# Shaping a minibinder for SAM hydroxide adenosyltransferase

The surface this binder covers on bacterial SAM hydroxide adenosyltransferase is a mix of short strands and loops, with greasy side chains set among polar ones. The binder is a helical protein of 78 residues.

Target sequence: VVELTYQKAKATKGEVKGNIPILDIQYGNVWSNISDELLNQAGIKLNDTLCVTISEGSQQKYAGKMPYVASFGDVPEGQPMVYLNSLLNVSVALNMDNFAQKHQVASGADWNIDVKKCTK

Starting binder: MSREEILKRMEELFEELEKAVKSGNINDNVVKIFFKFFQLYTDYLDLIEDEEKRKKYQKLLDEAAKKIEEYLERKRKQ

At the outset, the binder's second and third helices lie across the target's Tyr6, Pro21, Ile22, Trp31 and Leu87, and its tail reaches the target loop around Gln26. All structures and binding effects here are computed, and only experiments could confirm them.

In each round, a script makes one mutation in the parent, meaning the best design so far, and the variant is compared with that parent.

## 1. Leu45 to Tyr

What happens when the binder's Leu45, in helix 2, becomes tyrosine?

Result: The variant comes out far ahead in the prediction and becomes the parent. Leucine only grazes the target's Tyr6. Tyrosine lies against the target's Val2, Glu3 and Leu4 and hydrogen-bonds to the Val2 backbone. The binder's Tyr41 and Arg54 also reach this segment, while its Thr42 shifts from the target's Tyr6 and Gln7 to Lys8. A broad ring with a polar tip seems to draw the start of the target chain into the interface.

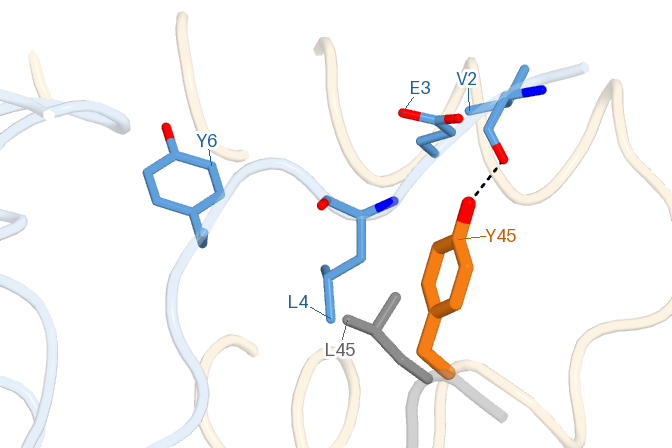
Leu45 to Tyr beside the target's Val2, Glu3, Leu4 and Tyr6, with the old side chain in gray, the new one in orange and target residues in blue. Throughout, dashed lines are the polar contacts of just the one model drawn; some don't hold up in repeat predictions, and the text doesn't count them.

## 2. Leu61 to Ala

How does the design fare with alanine replacing Leu61 in binder helix 3?

Result: The calculation favors this mutation, and it is carried forward. Leucine presses on the target's Tyr6, whereas alanine just brushes it. The binder's Glu51 gains contact with the target's Val1, although binder Phe38 leaves target Asn19 and binder Gln58 loses its hydrogen bond to target Thr5. The smaller side chain may give Tyr6 and the segment before it room to settle.

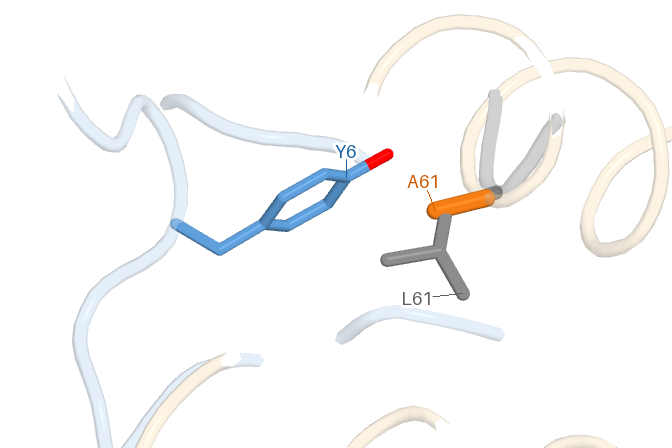
Leu61 to Ala, shown with the target's Tyr6.

## 3. Tyr45 to Met

What does methionine do in place of the binder's Tyr45?

Result: By the model, this variant is much less likely to bind, so Tyr45 stays. The backbone hydrogen bond and the packing along the target's Val2 to Leu4 give way to a faint touch on Thr5 and Tyr6. The binder's Tyr41 and Thr42 also lose the target's Leu4. A flexible, greasy chain apparently cannot hold this segment as the ring and hydroxyl do.

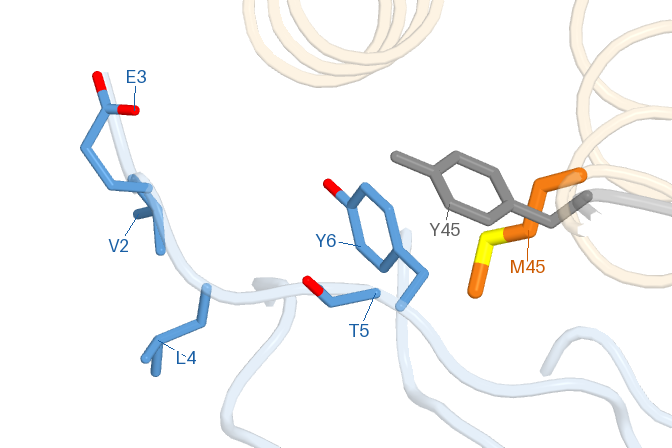
Tyr45 to Met, with target residues Val2 through Tyr6.

## 4. Ala61 to Met

What follows from changing the binder's Ala61 to methionine?

Result: It falls far behind in the prediction, and alanine is kept. Methionine rests more fully on the target's Tyr6, and the contacts with target Asn19 and Thr5 that vanished in round 2 return. Added contacts are therefore no guarantee of a better design. Bulk here probably pushes the interface back toward the arrangement it had with leucine.

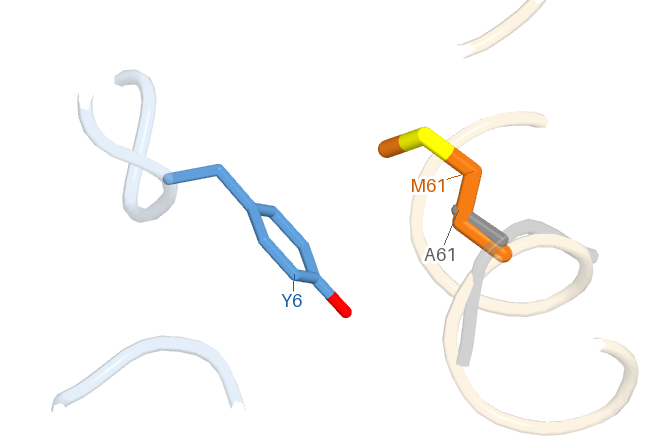
Ala61 to Met next to the target's Tyr6.

## 5. Lys55 to Glu

What is the effect of turning Lys55, in binder helix 3, into glutamate?

Result: The prediction is about level, and the parent is unchanged. Both side chains lean on the target's Val2. Valine's side chain is uncharged, so the contact probably uses the carbon stem that lysine and glutamate share, whichever charge sits at the tip.

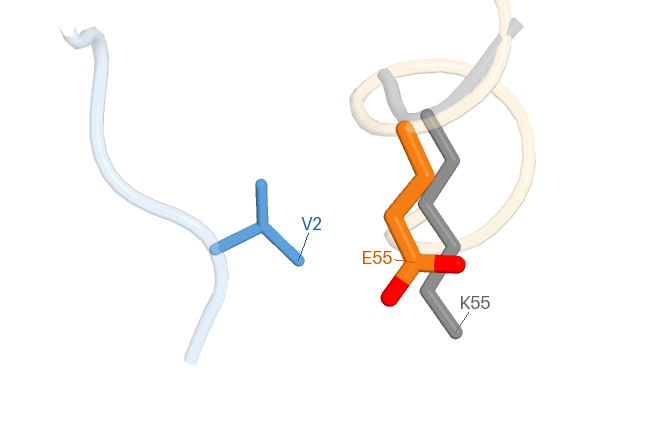
Lys55 to Glu beside the target's Val2.

## 6. Glu51 to Arg

And what of arginine in place of Glu51, in the same binder helix?

Result: The calculation strongly disfavors it, so Glu51 remains. Glutamate sits against the target's Val1 and Val2 and hydrogen-bonds to the Val2 backbone. Arginine finds no lasting contact, and the binder's Arg54 loses its own bond to that backbone. Replacing a hydrogen-bond acceptor with a long, positive donor, close to another arginine, plausibly upsets this small polar network.

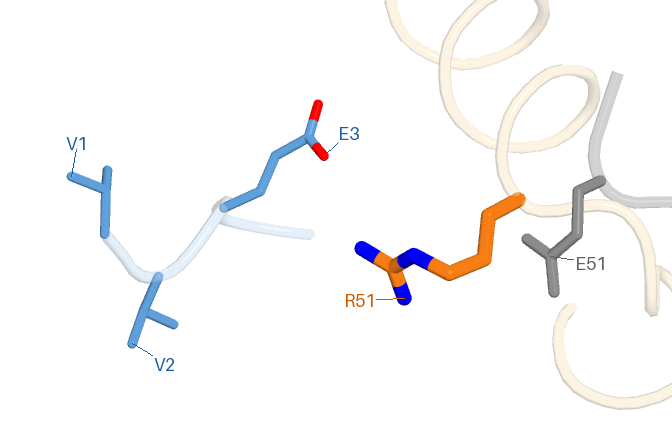
Glu51 to Arg, with the target's Val1, Val2 and Glu3.

## 7. Gln78 to Leu

What happens when Gln78, at the tip of the binder's tail, becomes leucine?

Result: This variant comes out ahead in the prediction and takes over as parent. Neither glutamine nor leucine stays in touch with the target, so the contacts do not explain the gain.

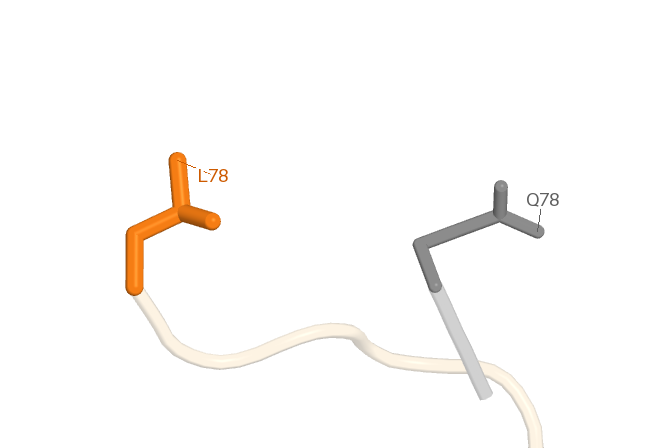
Gln78 to Leu, with the old binder overlaid on the new pose and no target residue near enough to draw.

## 8. Val31 to Ile

How does isoleucine compare with Val31 in binder helix 2?

Result: The model finds the two about equally likely to bind, and valine stays. Each only skims the target's Trp31 and Leu87. The position seems to lie at the rim of this greasy patch, where one extra carbon neither fills a gap nor causes a clash.

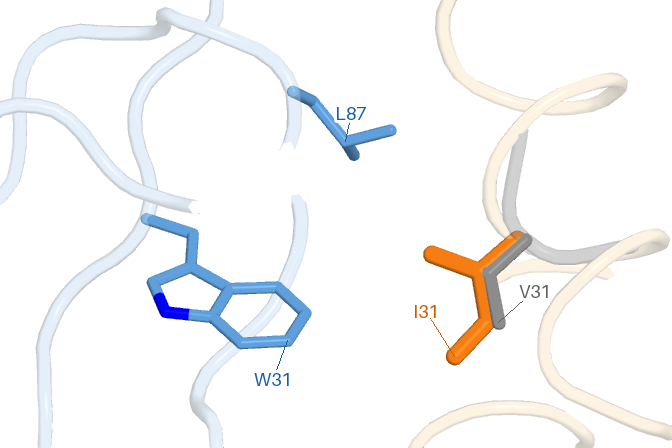
Val31 to Ile near the target's Trp31 and Leu87.

## 9. Phe35 to Ile

What comes of swapping Phe35, in binder helix 2, for isoleucine?

Result: The variant is heavily disfavored by the calculation and is dropped. Phenylalanine nestles among the target's Pro21, Ile22, Trp31 and Leu87. With isoleucine, the binder cannot be placed reliably, so there are no new contacts to interpret. A short, branched side chain probably cannot span the patch that the flat ring covers.

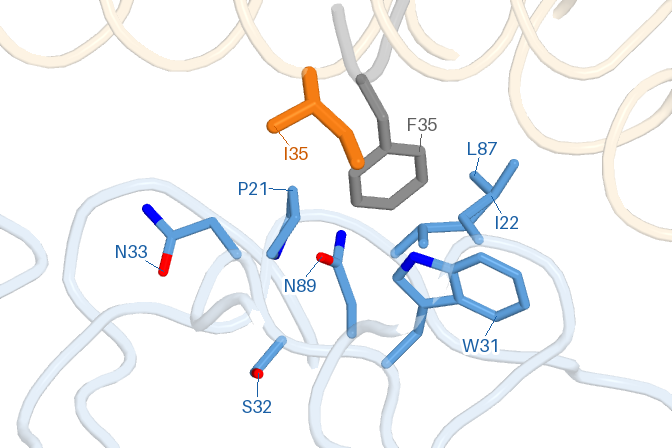
Phe35 to Ile amid target residues including Pro21, Ile22, Trp31 and Leu87.

## 10. Tyr45 to Gln

How does glutamine perform in place of the binder's Tyr45?

Result: The prediction puts it well behind the parent, which keeps tyrosine. Glutamine hydrogen-bonds to the target backbone, but at Tyr6 instead of Val2. The packing along Val2 to Leu4 disappears, and the binder's Thr42 slips back toward the target's Tyr6 and Gln7. A polar tip without the ring appears insufficient.

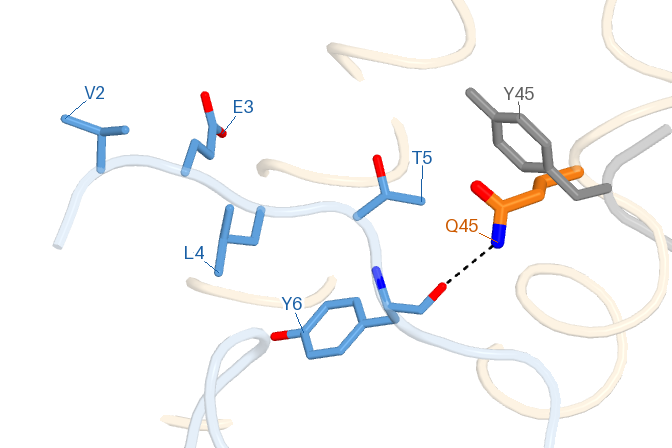
Tyr45 to Gln alongside the target stretch from Val2 to Tyr6.

## 11. Ala61 to Glu

What if the binder's Ala61 becomes glutamate?

Result: Binding is far less likely by the model, and the mutation is discarded. In the current parent, alanine sits against the target's Tyr6. Glutamate gives that up and merely grazes the target's Ala109. The binder's Phe38 loses Tyr6 too, and its Tyr41 and Thr42 part from the target's Leu4. As with methionine, size is a likely problem, perhaps compounded by charge.

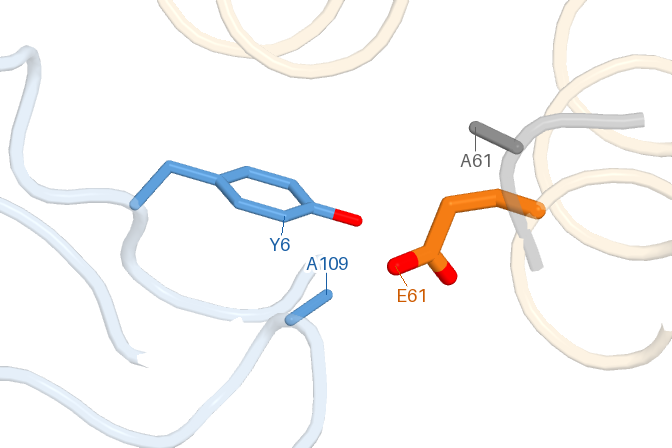
Ala61 to Glu, with the target's Tyr6 and Ala109.

## 12. Glu69 to Tyr

What does tyrosine do in place of Glu69 in binder helix 3?

Result: It trails by a wide margin in the prediction, so Glu69 is retained. Glutamate lays its stem on the target's Ile22 and Ile25 and hydrogen-bonds to Ser107 and the Leu23 backbone. The tyrosine variant yields no dependable binding arrangement. A bulky ring with one hydroxyl presumably cannot reproduce the carboxylate's bonds in the same space.

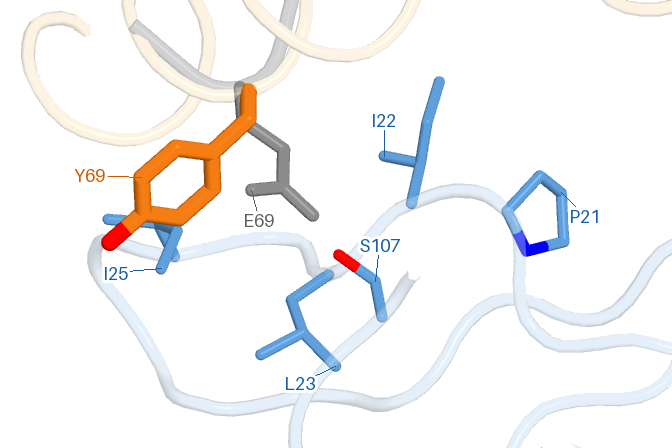
Glu69 to Tyr, with the variant superimposed on the parent's pose near the target's Ile22, Leu23, Ile25 and Ser107.

## 13. Glu73 to Asp

How does the design respond when Glu73, in binder helix 3, becomes aspartate?

Result: The calculation shows no clear preference, and the parent stands. Both acids touch the target's Ile25. With aspartate, the binder backbone at this position hydrogen-bonds to the target's Gln26, while the binder's Glu69 loses contact with Ile25. These small shifts may cancel out.

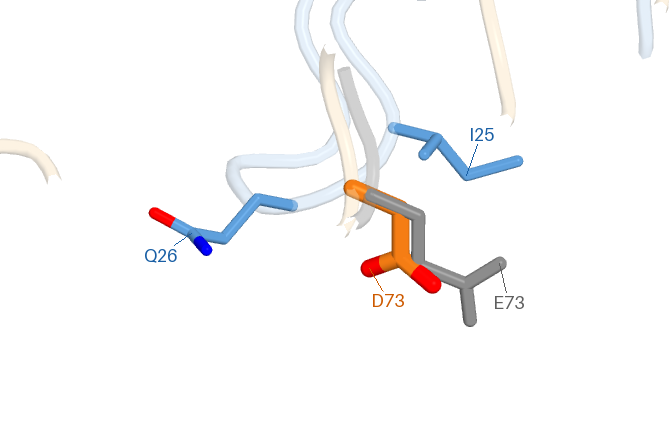
Glu73 to Asp beside the target's Ile25 and Gln26.

## 14. Phe34 to Leu

What is the outcome of replacing Phe34, in binder helix 2, with leucine?

Result: The model rates the variant much less likely to bind, and Phe34 stays. The ring covers the target's Pro21 and Ile22, whereas leucine hardly reaches Ile22. A new hydrogen bond from the binder's Tyr45 to the target's Leu4 backbone does not compensate. Proline stacks well on aromatic rings, which may be what leucine fails to supply.

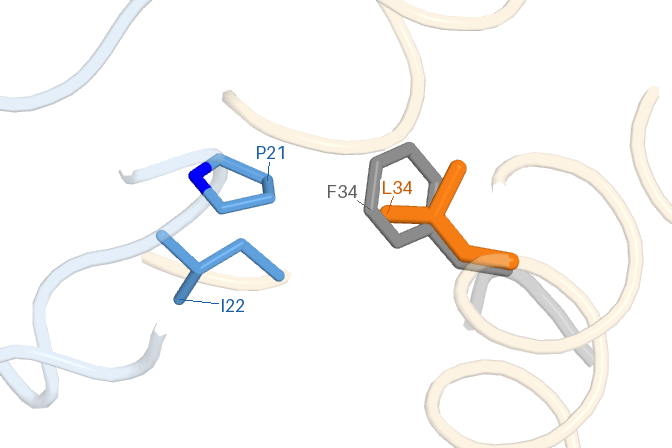
Phe34 to Leu, shown with the target's Pro21 and Ile22.

## 15. Phe38 to Leu

What happens with leucine one helical turn along, at the binder's Phe38?

Result: This mutation is strongly disfavored in the calculation and is set aside. Leucine keeps the ring's contacts with the target's Tyr6 and Pro21 but loses Asn33. Farther away, the binder's Tyr41 and Thr42 leave the target's Leu4, and its Tyr45 no longer bonds to the target's Val2 backbone. The ring may help position the whole first segment of the target against the binder.

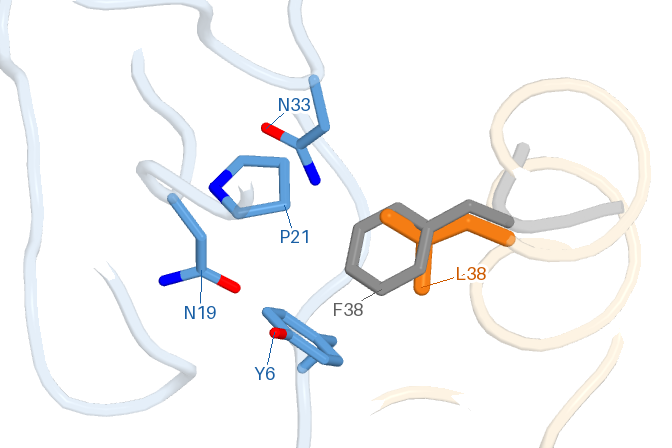
Phe38 to Leu among the target's Tyr6, Asn19, Pro21 and Asn33.

## 16. Tyr45 to Val

How does valine fare at the binder's Tyr45?

Result: It lands far behind in the prediction, leaving tyrosine in place. Valine makes no persistent contact with the target, so the hold on Val2 to Leu4 is gone from this position. The binder's Tyr41 and Thr42 again lose the target's Leu4. Valine seems too short to reach, and its side chain cannot hydrogen-bond.

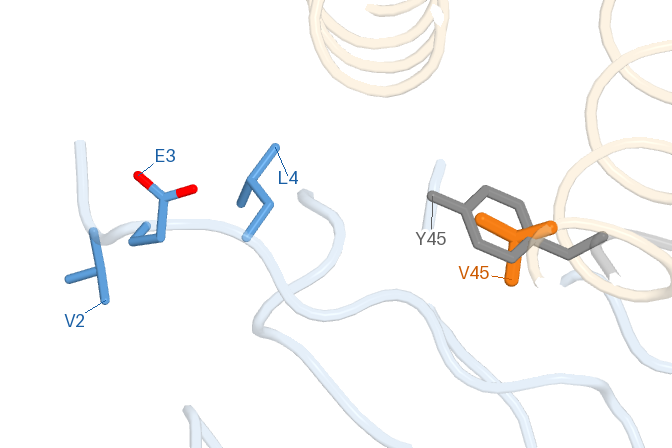
Tyr45 to Val, with the target's Val2, Glu3 and Leu4.

## 17. Phe35 to Met

What does methionine bring in place of the binder's Phe35?

Result: The calculation disfavors it by a large margin, and Phe35 is kept. Methionine still meets the target's Pro21, Ile22 and Leu87, but it misses Trp31, as does the binder's Leu72. A new salt bridge from binder Asp46 to target Lys8 does not offset the loss. Together with round 9, this suggests that the patch needs a ring's breadth as well as greasiness.

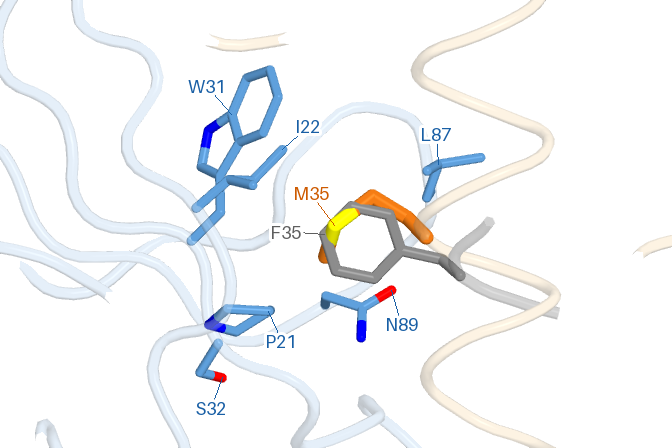
Phe35 to Met, with target residues including Pro21, Ile22, Trp31 and Leu87.

## 18. Ala61 to Arg

What results from putting arginine at the binder's Ala61?

Result: The variant is far less likely to bind, by the model, so alanine remains. Arginine both lies against the target's Tyr6 and hydrogen-bonds to it. However, the binder's Phe38 loses Tyr6, and its Tyr41 and Thr42 lose the target's Leu4. Leucine, methionine, glutamate and arginine differ in chemistry yet all trail alanine, which points to crowding.

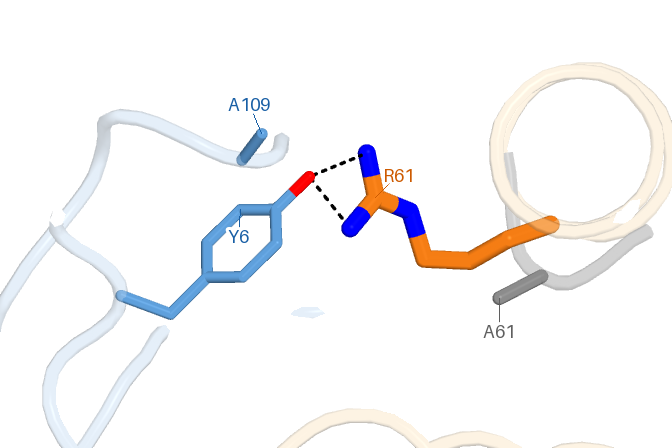
Ala61 to Arg near the target's Tyr6 and Ala109.

## 19. Tyr45 to Met

How does methionine at the binder's Tyr45 fare now that the parent carries Leu78?

Result: As in round 3, it comes out far behind in the prediction and is not adopted. Methionine only brushes the target's Thr5 and Tyr6, giving up tyrosine's packing on Val2 to Leu4 and its backbone hydrogen bond. The binder's Tyr41 and Thr42 lose Leu4 as well. The preference for tyrosine holds with either tail.

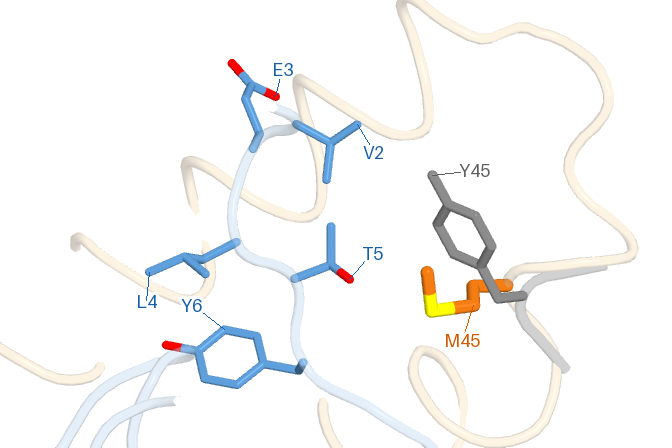
Tyr45 to Met, drawn with target residues Val2 through Tyr6.

## The final design and what the target wants

The best design is the parent from round 7, carrying Leu45 to Tyr, Leu61 to Ala and Gln78 to Leu. It comes out far ahead of the start in the prediction, and its interface is modelled with confidence.

Final binder: MSREEILKRMEELFEELEKAVKSGNINDNVVKIFFKFFQLYTDYYDLIEDEEKRKKYQKLADEAAKKIEEYLERKRKL

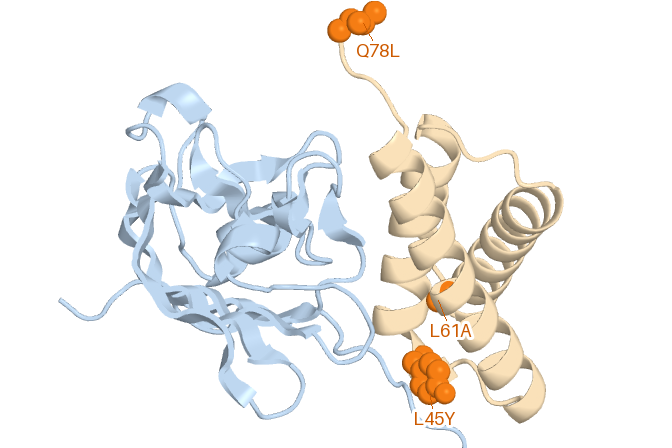
The whole final complex, with the target in pale blue, the binder in pale orange and the side chains that differ from the start as orange spheres.

The predictions favor an aromatic face on binder helix 2. Phe34, Phe35 and Phe38 all meet the target's Pro21 and between them cover Tyr6, Ile22, Trp31 and Leu87. Tyr45 extends that face to the target's Val2, Glu3 and Leu4, apparently needing both a ring and a polar tip.

On binder helix 3, the predictions favor a small residue at position 61, next to the target's Tyr6. They also favor glutamates at 51 and 69, where they hydrogen-bond to the target backbone. Binder positions 31, 55 and 73 tolerate the substitutions tried, and Leu78 is favored for no evident structural reason.

By these calculations, a binder should avoid trading the interface rings for non-aromatic side chains, adding bulk at position 61, or replacing the anchoring glutamates with large residues such as arginine at 51 or tyrosine at 69.